Scientist: The target is an archaeal UPF0033 domain-containing protein, and the site spans parts of its helices and neighboring loops.

Target sequence: MSDTYKLECFGLVCPMPVAKTKKELQKMNSGDILIVKGDFGEAAENIKRYVEKHGGEIVKHKVEGDNYYLKIKKL

Starting minibinder: SPEYRRQARVLAGAQEEIEVAEDSDDPRDLRAFIRSAERRKRRARRVIKNMPEMRPYEQQLRDYIDFLSEEKAEIKVKLAQ

A model of the two together, with the target as the first chain:
């Protein structure tokens, strides 16, 4: 059974969304899902780059203005 | 707030420097990050002190300063090894 974790980064500036994503991924097991949402749009690309480099896969990536949603699978 | 976003964009460059330091065993890269982190912390402190329009975001800026202090400490440990 996989678990789903949620991380909200509203009001956070770079690099804090990546820093928090890193901490959440460290708690997770292979196959778990992390959903990250925020409102500083530049962070989404930074999170994606970090995740893909550190054993994760971006399953879904939605951007609407400065708001972003990322669904991340830990590999 | 446009001013918050402007300051956030100035601060956002630290992510790339963190990535370089994470990927490198070269002492020159590690020392460069340590120097840059101190400069960014000083800048953030000046924003808190001197820009009243940023006061609603003071806690976020202080959290950023604390994060840079933690990253700097990690890189100092790596450099000493």
């Amino acid at each position: 059974m996989s678990d789903t974790y949620k991380l909200e980064c509203f009001g956070l500036v770079c690099p804090m969304p990546v820093a928090k994503t890193k901490k959440e991924l460290q708690k997770m097991n292979s196959g778990d899902i992390l959903i990250v949402k925020g409102d500083f749009g530049e962070a989404a690309e930074n999170i994606k780059r970090y995740v893909e480099k550190h054993g994760g896969e971006i399953v879904k990536h939605k951007v609407e203005g400065d708001n972003y949603y990322l669904k991340i699978k830990k590999l | 707030s446009p001013e918050y976003r402007r300051q956030a964009r100035v601060l956002a460059g630290a992510q790339e420097e963190i990535e370089v330091a994470e990927d490198s065993d070269d002492p020159r890269d590690l020392r460069a990050f340590i120097r840059s982190a101190e400069r960014r912390k000083r800048r953030a402190r000046r924003v808190i002190k001197n820009m009243p329009e940023m006061r609603p975001y003071e806690q976020q800026l202080r959290d950023y300063i604390d994060f840079l202090s933690e990253e700097k400490a990690e890189i100092k440990v790596k450099l000493a090894q």

How are replacements in the binder judged?

Colleague: Each mutant is compared with the best design so far. Structures and binding effects alike are predictions from scoring modelled interfaces, not measurements.

Scientist: What do R9K, Q15V and D23Y do together?

Colleague: Their predicted effect is negative, so the starting design stays. There, binder Q15 rests against target P15, V18 and N46, while R9 and D23 form salt bridges with target E42 and K53. The mutant cannot be placed reliably, leaving the cause open.

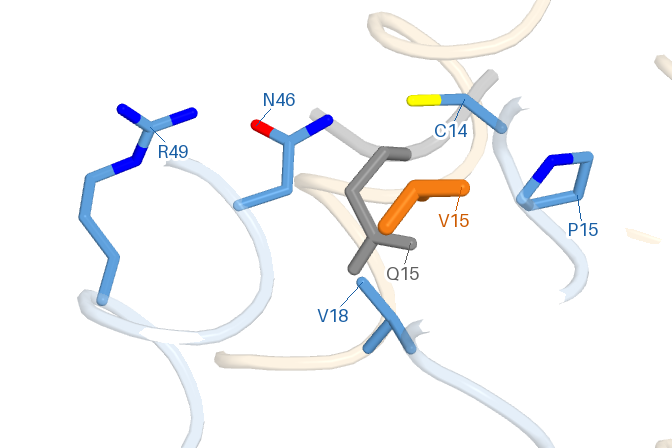
Q15V, with the old side chain gray, the new one orange, and target C14, P15, V18, N46 and R49 blue. In every panel, a dashed line is a polar contact in that particular model; a bond that most other predictions lack is treated as absent in the text.

Scientist: And A8T?

Colleague: It is predicted to be harmless, but is not kept. Alanine touches target V13 and F40, whereas threonine touches only V13. Elsewhere, contacts are both gained and lost.

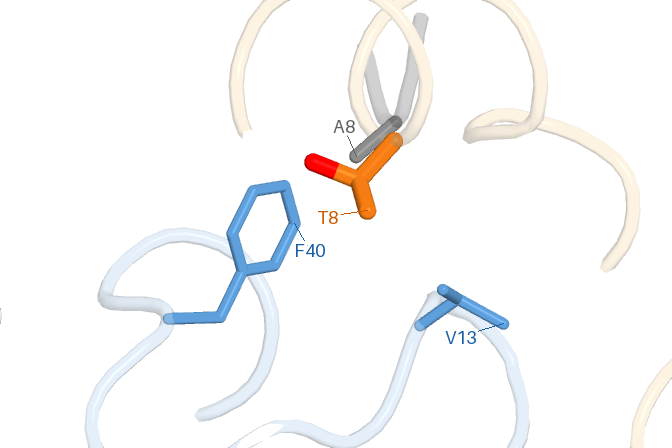
A8T beside target V13 and F40.

Scientist: What about R5K?

Colleague: The score is about level, so R5 stays. Lysine preserves the salt bridge to target D66 and trades a hydrogen bond to the target's D39 backbone for contact with its F40. New bridges from binder helix 4 to target K22 and K23 bring no net gain.

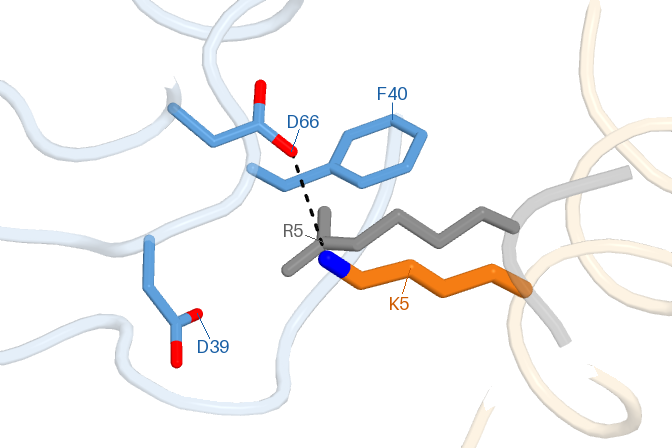
R5K with target D39, F40 and D66.

Scientist: How does Y4D fare?

Colleague: It is far superior by the score and becomes the best design so far. Tyrosine lies against target V13 and hydrogen-bonds to the target's G11 backbone; aspartate only grazes V13. However, binder Q7 takes over both contacts, and binder L11 gains contact with target P15. The benefit may come from that rearrangement.

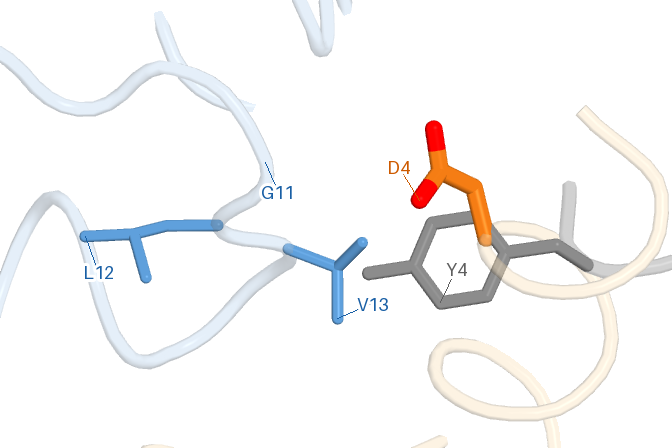
Y4D near target G11, L12 and V13.

Scientist: What happens with D4R and L11M?

Colleague: The predicted effect is positive, and both carry forward. Arginine reaches target V13 and F40, pairs with the charge of target D39 and hydrogen-bonds to its backbone. Leucine meets target C14 and P15, while the longer methionine meets P15 and M16. Either replacement could be responsible.

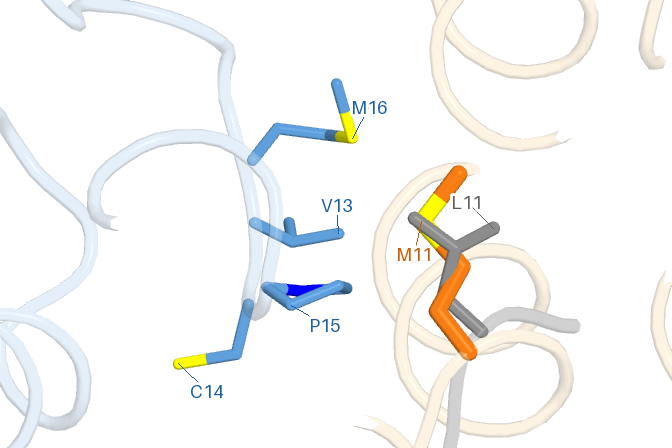
L11M with target V13, C14, P15 and M16.

Scientist: And M11I?

Colleague: It is predicted to be very harmful, so M11 stays. Packing against target P15 and M16 gives way to a faint touch on V13. Isoleucine is also hydrophobic, but its shorter, branched shape probably cannot follow this loop as methionine does.

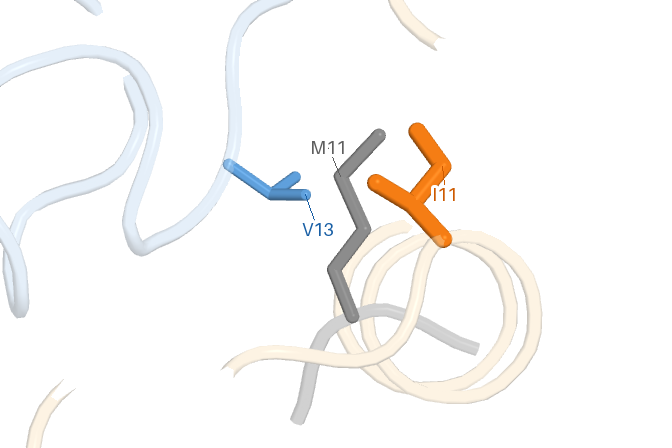
M11I near target V13, with the old binder overlaid on the new pose.

Scientist: What about D23Q with D63Y?

Colleague: That mutant is far inferior by the score and is dropped. Tyrosine settles against target M16 and K20, which aspartate only brushes, but neutral glutamine gives up the salt bridge to target K53. Binder E22 also loses K53, and binder Q60 loses its hydrogen bonds to the target backbone at G11 and V13. These polar losses plausibly outweigh the added packing.

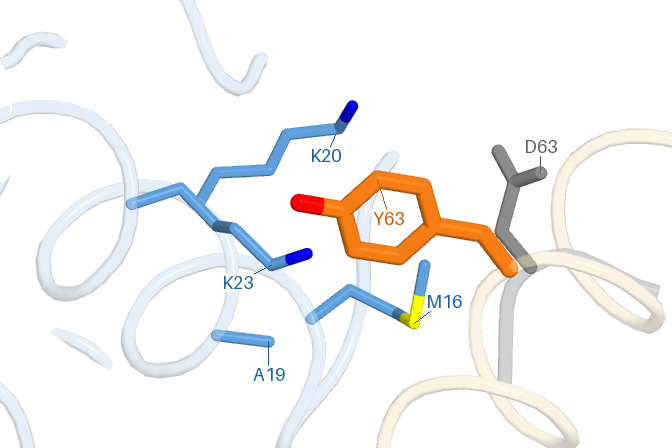
D63Y among target M16, A19, K20 and K23.

Scientist: How does R4M compare?

Colleague: Its predicted effect is neutral, and R4 remains. Methionine retains target V13 but loses D39 and F40, suggesting that arginine's salt bridge is dispensable.

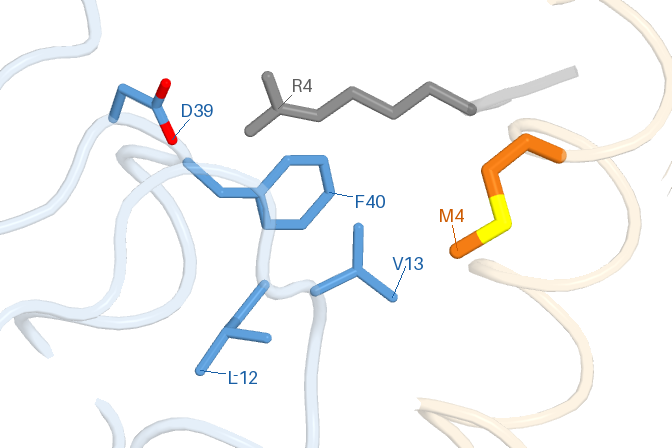
R4M with target L12, V13, D39 and F40.

Scientist: What comes of R6F, Q15Y and D66E?

Colleague: Together they are predicted to be helpful, giving a new best design so far. Glutamine at binder position 15 touches only target V18, whereas tyrosine's broad ring spans V18, N46 and Y50. Binder E19 also replaces E22 as a partner of target K53. Binder positions 6 and 66 have no consistent target contact before or after, so tyrosine is a plausible contributor, though it is not tested alone.

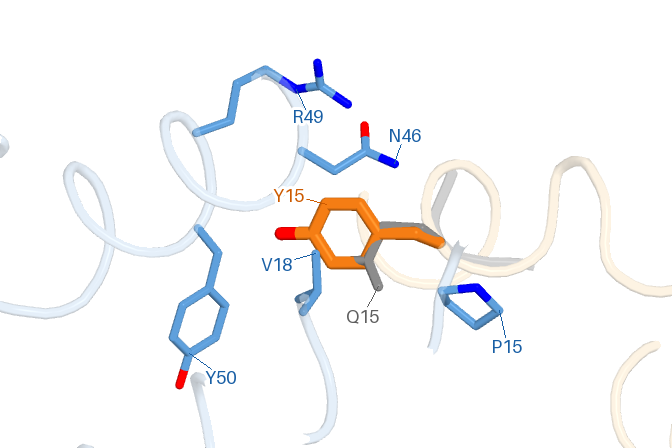
Q15Y with target P15, V18, N46, R49 and Y50.

Scientist: And R4I?

Colleague: The predicted effect is strongly negative, so it is rejected. Isoleucine loses target D39 and scarcely reaches V13. Binder Q7 and M11 also lose target V13, and M11 loses target M16. Since methionine at position 4 manages without D39, the likelier problem is that isoleucine, branched near the backbone, disturbs how helix 1 sits.

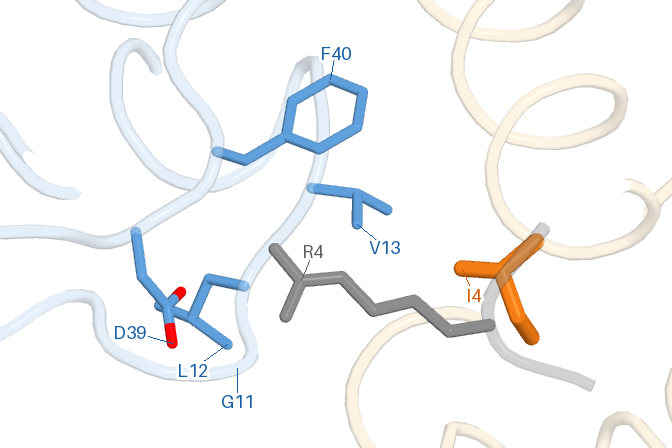
R4I near target G11, L12, V13, D39 and F40.

Scientist: What do E16H and E70Y do?

Colleague: They leave the score about the same, and neither is adopted. Histidine loses glutamate's marginal contact with target N46 and R49. Tyrosine exchanges a salt bridge to target K23 for a hydrogen bond to target Q26, perhaps an even trade.

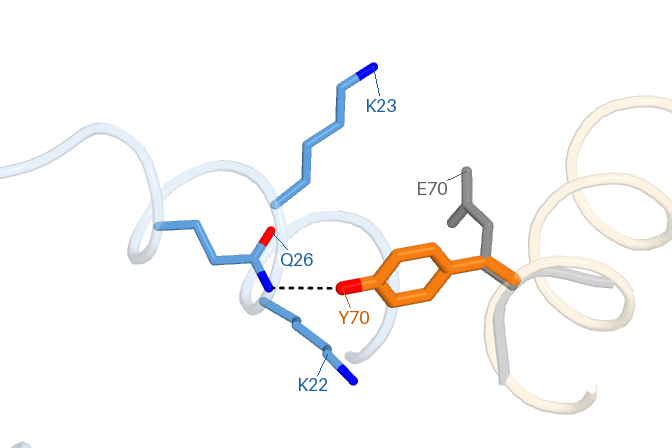
E70Y beside target K22, K23 and Q26.

Scientist: How about R4Y?

Colleague: It is predicted to be harmless, though R4 stays. Packing against target V13 and F40 appears to compensate for the lost bonds to D39. Removing this same tyrosine from the starting design helps greatly, so its value seems to depend on the surrounding residues.

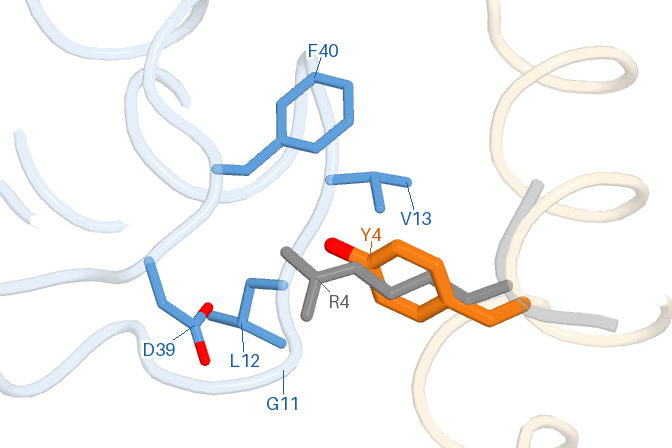
R4Y with target G11, L12, V13, D39 and F40.

Scientist: And E22S?

Colleague: By the score it is far inferior, so E22 is retained. Glutamate hydrogen-bonds to target H54, while serine, probably too short, makes no lasting contact. Binder A14 also loses target P15, and binder E19 loses its bridge to target R49, suggesting a wider loosening of helix 2.

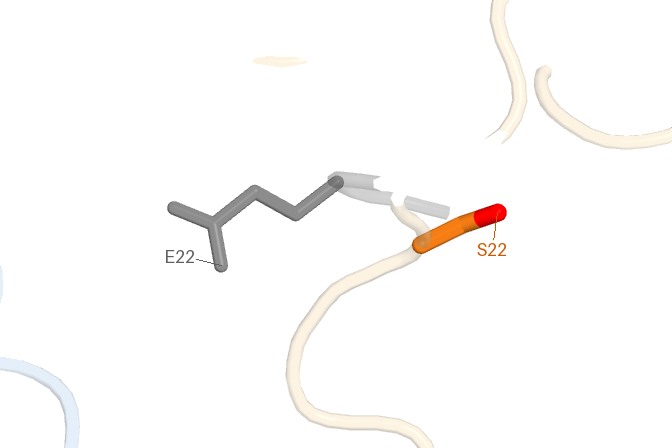
E22S, with the old binder overlaid on the new pose and no target residue near enough to draw.

Scientist: What about Q7L plus Y15M?

Colleague: The predicted effect is neutral, and neither carries forward. Leucine contacts target V13 as glutamine does. Methionine keeps target V18 and N46 and swaps Y50 for P15, so binder position 15 may not require a ring.

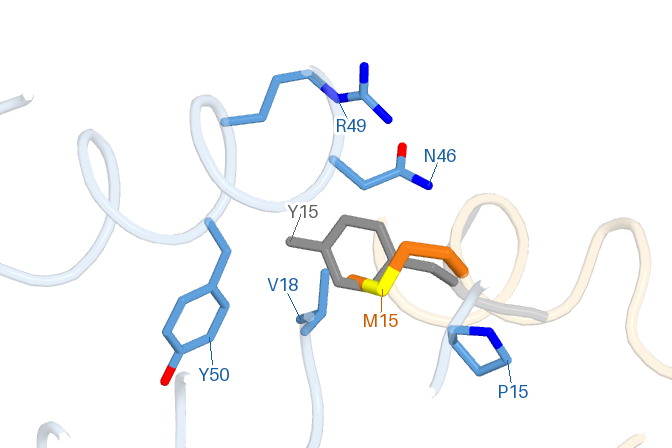
Y15M among target P15, V18, N46, R49 and Y50.

Scientist: How do M11Q, E22Q and Q60V fare?

Colleague: They are predicted to be very harmful and are discarded. At binder position 11, packing along target V13 through M16 gives way to a hydrogen bond to the target's C14 backbone. At 22, the hydrogen bond to target H54 fades to a slight touch. At 60, valine's nonpolar side chain cannot bond to the target's G11 and V13 backbone, and it loses M16 while keeping L12. Any of these losses could matter.

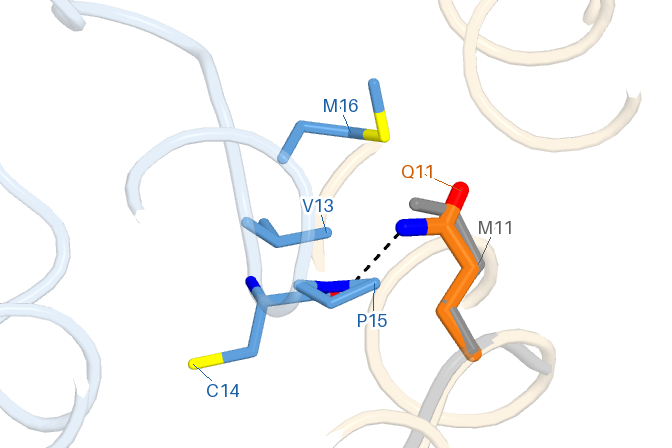
M11Q beside target V13, C14, P15 and M16.

Scientist: And E16Y?

Colleague: It roughly ties with the best design so far, which stays. Glutamate only skims target N46 and R49, and tyrosine finds no regular partner, so this position seems peripheral.

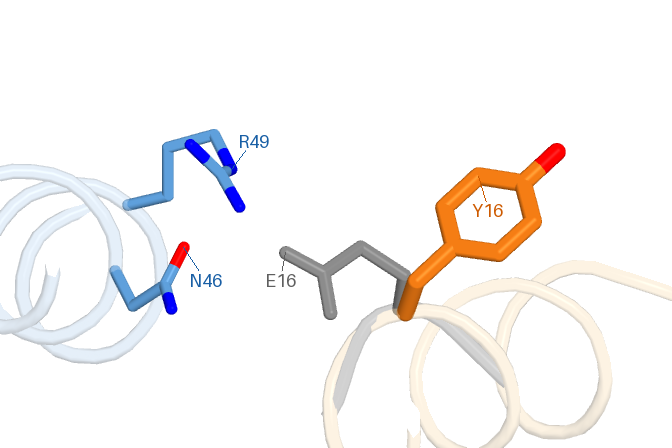
E16Y near target N46 and R49.

Scientist: Which design is best overall?

Colleague: The one carrying Y4R, R6F, L11M, Q15Y and D66E relative to the start. It is far superior to that design by the score, and its interface is predicted with confidence.

Its sequence: SPERRFQARVMAGAYEEIEVAEDSDDPRDLRAFIRSAERRKRRARRVIKNMPEMRPYEQQLRDYIEFLSEEKAEIKVKLAQ

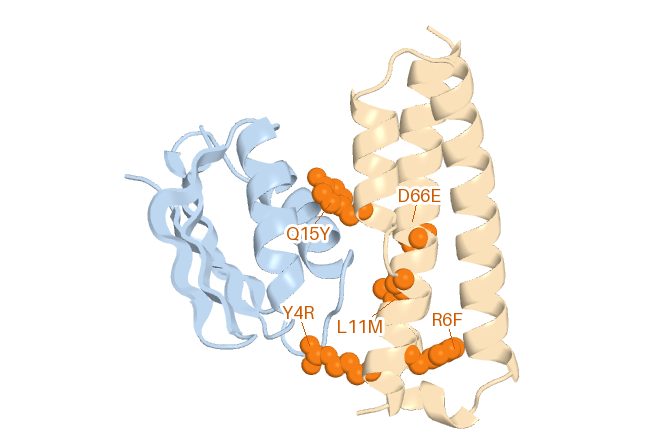
The final complex, with the target pale blue, the binder pale orange and side chains that differ from the start as orange spheres.

Scientist: What does this target want from a binder?

Colleague: The predictions favor nonpolar cover over target V13 through M16, supplied by the binder's flexible M11, small A8 and A14, and aromatic Y64 and F67, with Q60 hydrogen-bonding to the loop's backbone. They also favor a large side chain at binder position 15 against target V18 and N46.

Around that core, the favored design places acidic side chains: binder E19 and D23 by target R49 and K53, E22 reaching target H54, and E70, E71 and E74 by target K22 and K23, although binder E70 appears replaceable. Binder position 4 accepts arginine, methionine or tyrosine.

The predictions argue against isoleucine at binder positions 4 and 11 and serine at 22. Giving up the polar contacts of binder D23 or Q60 also looks risky, though that evidence comes only from combined replacements.